# Designing a nanobody against translation initiation factor IF-1

The target is IF-1 from Mycoplasma pneumoniae: MQPKFNNQAKQDKLVLTGKILEIIHGDKFRVLLENNVEVDAHLAGKMRMRRLRILPGDLVEVEFSPYDLKLGRIIGRK

The starting nanobody (VHH) is: EVQVVESGGGLVQPGGSLRLSCAASGFTSGSTITMTGWYRQAPGNQHERVAIIFGDIPMPYPDSVKGRFTISRDNAKNTGYLQMNSLKSEDTAVYYCATVIRRGGGYGSDYWGQGTQVTVSS

Folding the sequences together gives this model.
Amino acid sequence: MQPKFNNQAKQDKLVLTGKILEIIHGDKFRVLLENNVEVDAHLAGKMRMRRLRILPGDLVEVEFSPYDLKLGRIIGRK
Amino acid sequence: EVQVVESGGGLVQPGGSLRLSCAASGFTSGSTITMTGWYRQAPGNQHERVAIIFGDIPMPYPDSVKGRFTISRDNAKNTGYLQMNSLKSEDTAVYYCATVIRRGGGYGSDYWGQGTQVTVSS
């Protein structure tokens, strides 16, 4: 049985710093986070609108929703 | 077949403590646990996030449990823990563990346990 979260009015967001390891495709990247965990992440819409080029080795900020724990959103480049 | 099993629930008096465990098993070699989260649901309420640990980093706790609950993980045992201190009647709920497991170089998947009941009552 899986819990449902459809009545949650507020969501906490969690942001970690990570390093781009590789470009998977398009706006999707493999990222090594500061806690040495590897995740997949995609560019947030705001980042995509800026036409930023994200390359291996770049430092990025990755946002996670506690209700979607397996996919991060890249919200900034350092 | 991946399994996530909660344990450690029970009946406790206000002010007491419990330690919940979340054991993960049945995944292939080369897989790692990337995230463990604890959530709870009291009767008549929606689910509430209680604690998340990402790798070895606990995330900020919601105000309802901050200072009383501590999340941790033992990587050697593939087990996450929720230490609950200074328990209140408002903490009465079924507690669920969610575990994200990522294959080496692959995609992560989330797995949920069946829940363990915590009852705080005089």

The site combines target strands carrying hydrophobic Leu14, Leu16, Leu33, Val37 and Phe64, a charged patch around Glu38 and Asp40, the loop from Pro66 to Lys70, and the N-terminal segment. Numbering is sequential along each chain, with no antibody scheme, and residues are the nanobody's unless identified as the target's.

All structures and outcomes here are computational predictions, untested by experiment. Each variant is built on the best design so far, called the template.

## 1. Tyr107 to Ser

Tyr107, in CDR3, rests against target Lys28 and Asp40. What happens when serine replaces it?

Result: The variant scores about level with the template, which is kept. Ser107 only grazes those residues, suggesting that the ring's packing adds little.

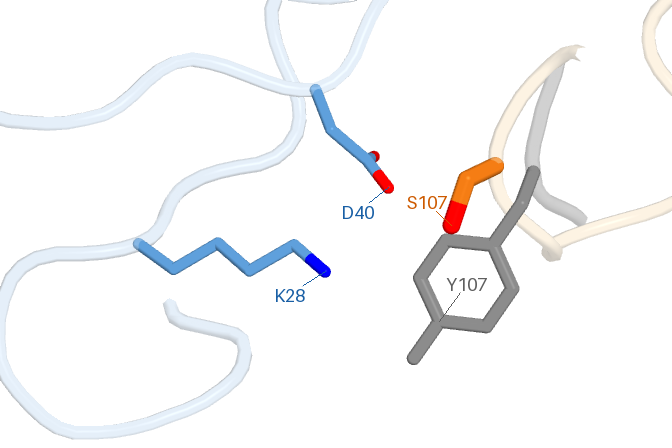
Tyr107 to Ser, with the old side chain gray, the new one orange, and target Lys28 and Asp40 blue. The close-ups each come from a single predicted structure, whose polar contacts are dashed; the text counts only contacts that most of the models share.

## 2. Gly30 to Ser, Ile57 to Val, Tyr107 to Ser

Gly30 in CDR1 has no stable target contact, Ile57 in CDR2 touches target Asn35, and Tyr107 meets target Lys28 and Asp40. How do the changes fare together?

Result: The prediction is essentially unchanged, and the template stays. Ser30 finds no steady partner, Val57 skims target Asn35, and Ser107 hydrogen-bonds to target Lys28 and, through backbone, Asp40. These new bonds bring no net advantage.

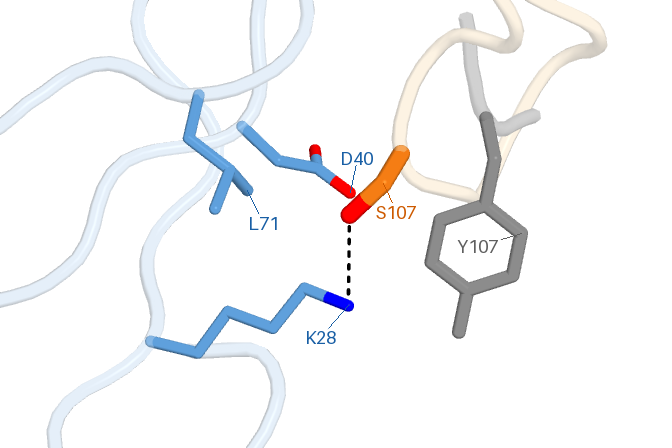
Tyr107 to Ser beside target Lys28, Asp40 and Leu71.

## 3. Met59 to Gln

Met59, in CDR2, lies against target Leu14 and Leu16. What does a polar side chain of similar length do here?

Result: The change is predicted to boost binding and enters the template. Gln59 keeps only the contact with target Leu14, while Met35 reaches target Phe64 and Ile52 reaches target Leu69. An amide may suit a partly exposed position, or the benefit may come from the shifted packing nearby.

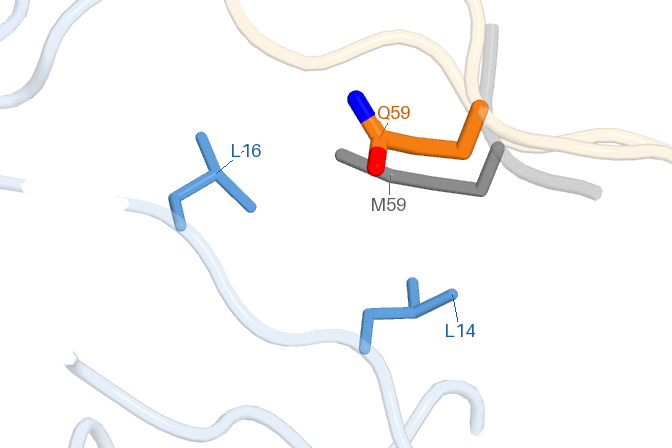
Met59 to Gln beside target Leu14 and Leu16.

## 4. Gln59 to Tyr, Val100 to Trp, Arg102 to Asn

Gln59 touches target Leu14, and CDR3's Val100 touches target Leu69 and Lys70. Arg102 lies along target Glu38 and Val39, bonding to the Glu38 backbone and forming a salt bridge with Asp40, close to the target's like-charged Arg30. What follows from replacing all three?

Result: This variant scores below the template and is dropped. It has no reliable predicted placement, so its contacts are unknown. Crowding by the rings or loss of the salt bridge could contribute.

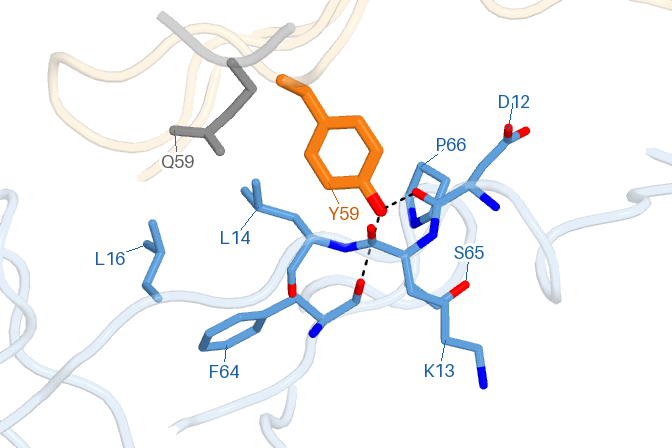
Gln59 to Tyr with target residues including Leu14, Leu16, Phe64 and Pro66.

## 5. Gln59 to Met, Asp110 to His

Gln59 contacts target Leu14, while Asp110 in CDR3 forms a salt bridge with target Lys70. How does methionine at 59 with histidine at 110 compare?

Result: The pair comes out behind in the prediction and is not kept. Met59 regains target Leu16. His110 gives up the salt bridge, leans on target Asp68 and Leu69 and bonds to the latter's backbone, while Val100 loses its hold on that loop. Undoing the earlier gain at 59 probably contributes, leaving histidine's own effect uncertain.

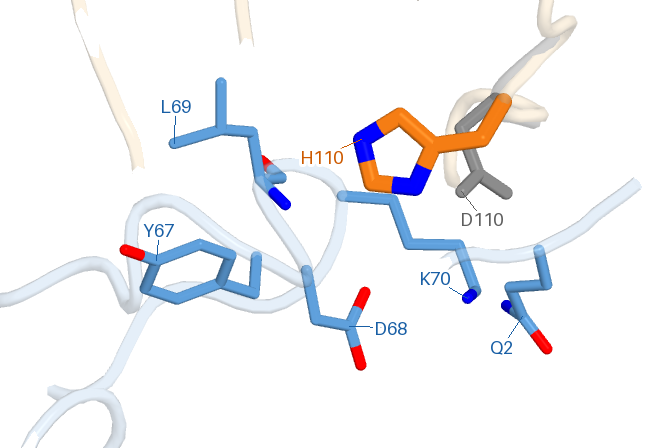
Asp110 to His beside target Gln2 and Tyr67 through Lys70.

## 6. Ile52 to Tyr, Tyr107 to Leu

Ile52, in CDR2, sits against target Leu14, Pro66 and Leu69. In this template, Tyr107 touches target Asp40, Ala41, Lys70 and Leu71 and hydrogen-bonds to target His42. What is the effect of changing both?

Result: The variant is expected to be a far weaker binder, and the template stands. No dependable pose emerges. Since position 107 tolerated serine earlier, tyrosine crowding the space at 52 is plausible, but neither change is tested alone.

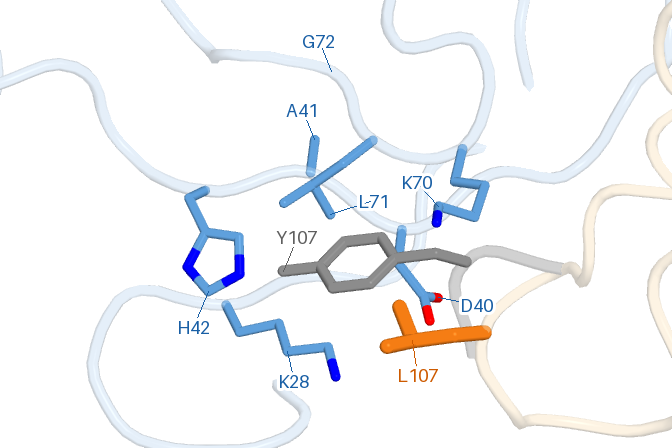
Tyr107 to Leu with target residues including Asp40, His42, Lys70 and Leu71.

## 7. Tyr107 to Ser, Asp110 to Gln

Tyr107 spans the target's Asp40 and Lys70 regions, and Asp110 pairs with that same lysine. How do two neutral, polar replacements fare?

Result: The variant scores far above the template and replaces it. Ser107 hydrogen-bonds to target Asp40, Gln110 bonds to the backbone of target Tyr67 and Leu69, and Arg102 gains a salt bridge with target Glu38. Serine alone made little difference on the starting design, so glutamine's backbone bonds may be worth more than the old charge pair, although the changes could act jointly.

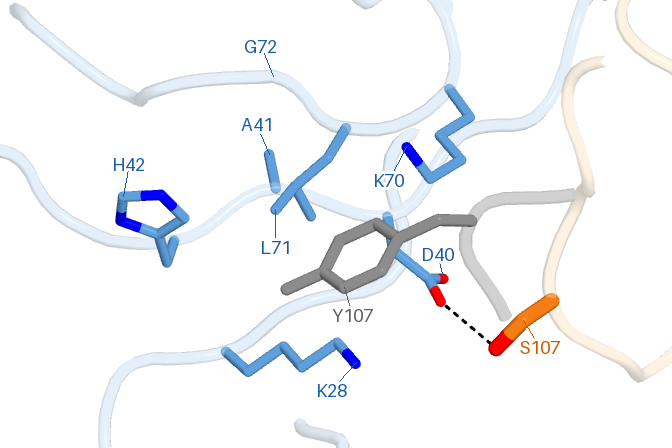
Tyr107 to Ser with target residues including Lys28, Asp40, His42 and Lys70.

## 8. Met35 to Ala

Met35, in CDR1, contacts target Leu69. What happens when its side chain becomes a methyl group?

Result: Alanine comes out ahead in the prediction and is carried forward. It still touches target Leu69, while Gln59 gains target Leu16 and Phe54 loses target Leu33. A methyl group apparently suffices, and less bulk may let the surfaces settle together.

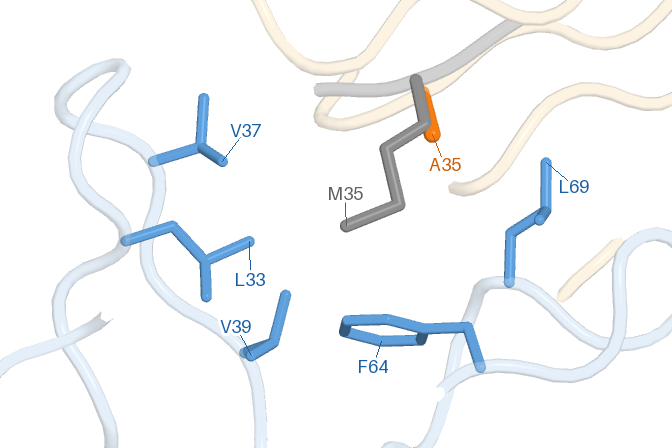
Met35 to Ala near target Leu33, Val37, Val39, Phe64 and Leu69.

## 9. Gly55 to Val, Gln110 to Trp

Gly55, in CDR2, brushes target Asn35 and Val37, and Gln110 bonds to the backbone of target Tyr67 and Leu69. What do larger, hydrophobic residues do here?

Result: Together they are predicted to diminish binding sharply, so neither is kept. The pose is too uncertain to assign contacts. Valine might strain CDR2, and tryptophan cannot reproduce an amide's hydrogen bonding, but their effects are not separated.

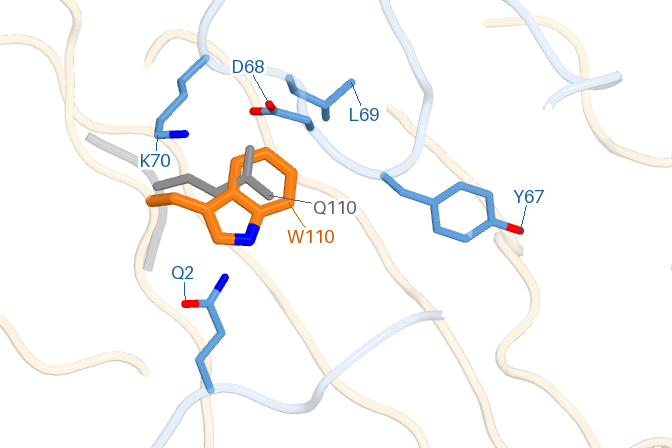
Gln110 to Trp with target Gln2 and Tyr67 through Lys70.

## 10. Gly55 to Trp, Val100 to Trp, Ser107 to Glu

Gly55 skims target Asn35 and Val37, Val100 rests on target Leu69 and Lys70, and Ser107 now only grazes target Lys28 and Asp40. How does this combination compare?

Result: It scores far below the template and is discarded, with no trustworthy placement on the target. The tryptophans may not fit, and glutamate may be repelled by target Asp40. No single change can be blamed.

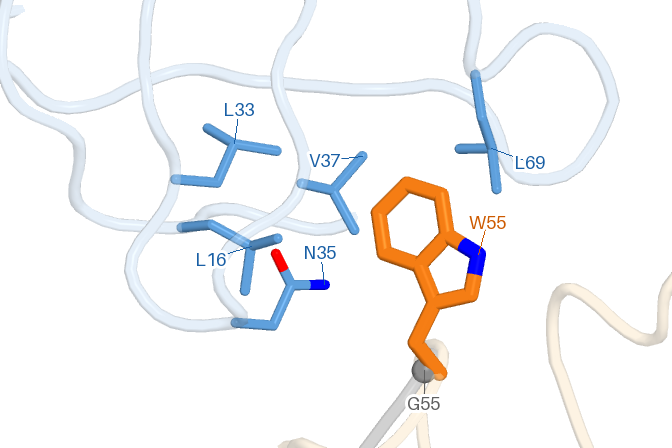
Gly55 to Trp, with the old binder overlaid on the new pose, and target Leu16, Leu33, Asn35, Val37 and Leu69.

## 11. Gln110 to Lys

Gln110 hydrogen-bonds to the backbone of target Tyr67 and Leu69. What happens with lysine, another long hydrogen-bond donor?

Result: A much weaker binder is expected, so glutamine stays. Lys110 bonds to the backbone of target Tyr67 and Asp68 and lies against target Lys70, while Ala35 loses target Leu69 and Tyr39 loses target Pro66. Neighbouring positive charges and the missing bond to target Leu69 probably unsettle the fit along this loop.

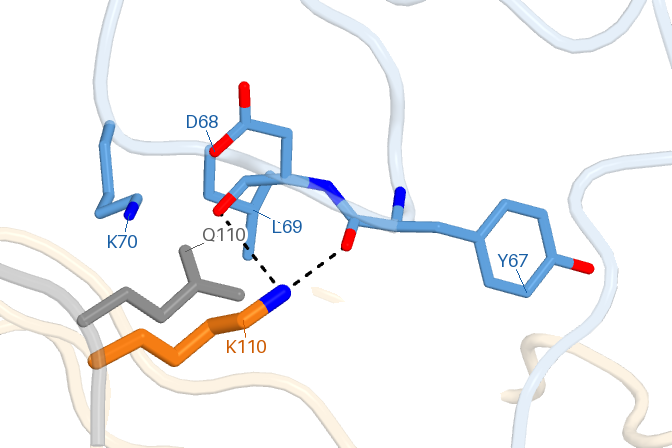
Gln110 to Lys beside target Tyr67, Asp68, Leu69 and Lys70.

## 12. Gly30 to Ser, Ile57 to Val

Gly30 still lacks a steady target partner, and Ile57 touches target Asn35. What do these changes do on the present template?

Result: The prediction hardly moves, and the template is retained. Ser30 makes no lasting contact and Val57 still meets target Asn35, suggesting that both positions tolerate modest changes.

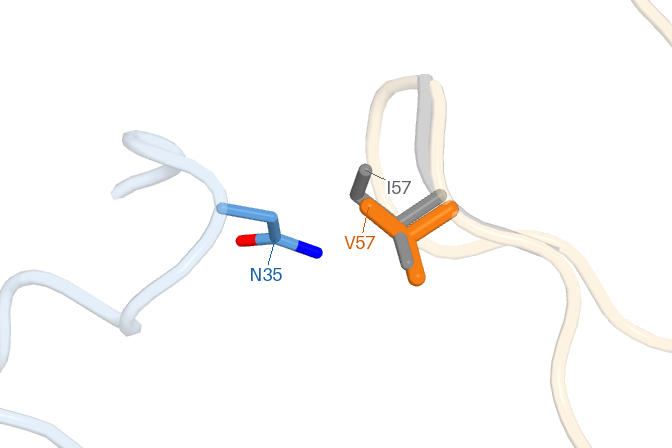
Ile57 to Val beside target Asn35.

## 13. Arg102 to Tyr

Arg102 forms a salt bridge with target Glu38 but also lies against the target's positive Arg30. How does an uncharged aromatic residue fare?

Result: Tyrosine comes out behind in the prediction, and arginine remains. Tyr102 touches target Arg30, Glu38, Val39 and Asp40, hydrogen-bonding to the last. Pairing with the acidic patch seems to matter more than broader contact or relief from like charge.

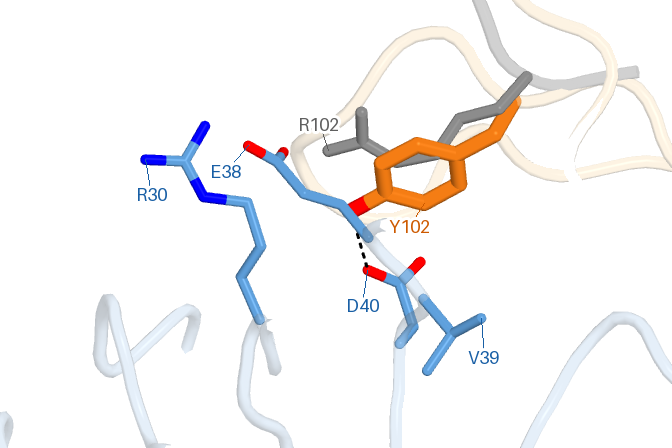
Arg102 to Tyr beside target Arg30, Glu38, Val39 and Asp40.

## 14. Thr32 to Ile, Thr36 to Ile, Ile57 to Val

In CDR1, Thr32 has no stable target contact and Thr36 just reaches target Leu69. Ile57 rests on target Asn35. What comes of changing all three?

Result: The variant scores slightly above the template and takes its place. Neither new isoleucine steadily contacts the target, and Val57 only brushes target Asn35. Elsewhere, His47 gains a bond to the target's Lys4 backbone and Phe54 trades target Leu14 for Leu33. The contacts do not clearly explain the small gain.

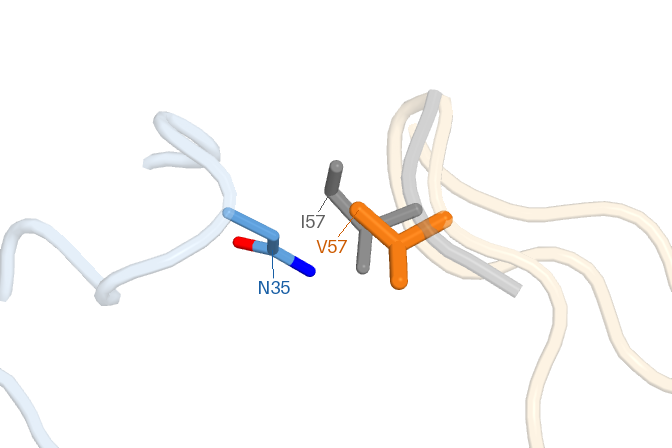
Ile57 to Val near target Asn35.

## 15. Asp56 to Asn

Asp56, in CDR2, has no consistent contact with the target. What does removing its charge do?

Result: The two designs score about the same, and the template is kept. Asn56 also lacks a steady partner, so this charge probably matters little.

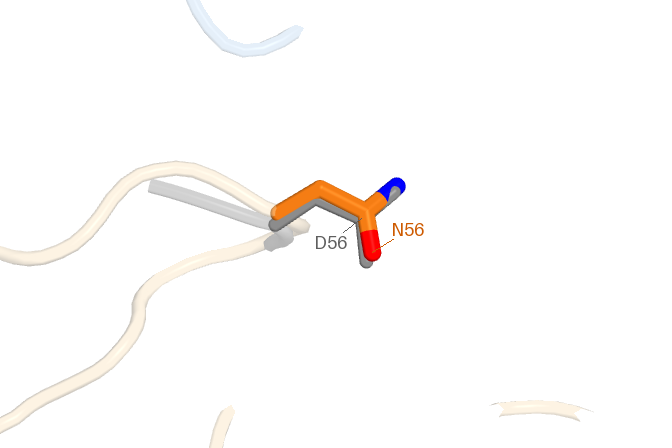
Asp56 to Asn, with no target residue close enough to be drawn.

## The resulting design and what IF-1 wants

The best design overall is variant 14: EVQVVESGGGLVQPGGSLRLSCAASGFTSGSIITAIGWYRQAPGNQHERVAIIFGDVPQPYPDSVKGRFTISRDNAKNTGYLQMNSLKSEDTAVYYCATVIRRGGGSGSQYWGQGTQVTVSS

It carries Thr32 to Ile, Met35 to Ala, Thr36 to Ile, Ile57 to Val, Met59 to Gln, Tyr107 to Ser and Asp110 to Gln. It scores far above the starting nanobody, and its interface is predicted with confidence.

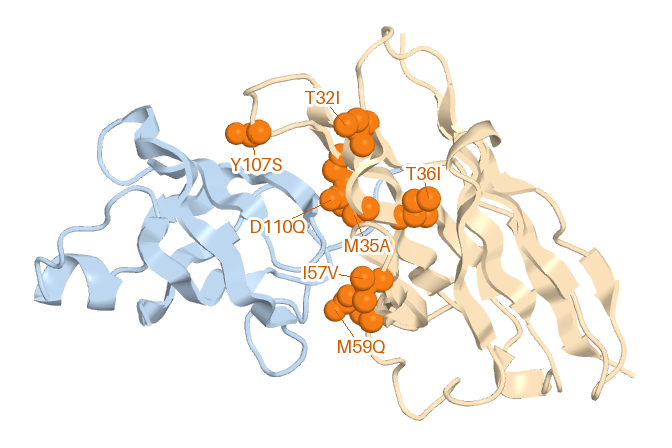
The whole final complex, with the target pale blue, the nanobody pale orange, and side chains that differ from the start as orange spheres.

The predictions favor compact hydrophobic side chains around target Leu69, supplied by Ala35, Ile52 and Val100, and a neutral amide at 110 that bonds to the same loop's backbone. They prefer glutamine to methionine at 59, beside target Leu14, and arginine to tyrosine at 102, opposite target Glu38. Serine suffices at 107.

Several positions that are never varied also carry the modelled interface. Phe54 covers target Leu16, Leu33 and Phe64, and Thr34 meets target Val37. In the framework, Tyr39 and Arg49 hold target Pro66 and Tyr67, Arg49 pairs with target Asp12, and His47 and Trp112 engage the target's N-terminal segment.

The predictions disfavor lysine at 110, next to target Lys70, and giving up the positive charge at 102. They also suggest caution with added bulk at 52, 55, 59, 100 and 110, though that evidence comes only from combined changes.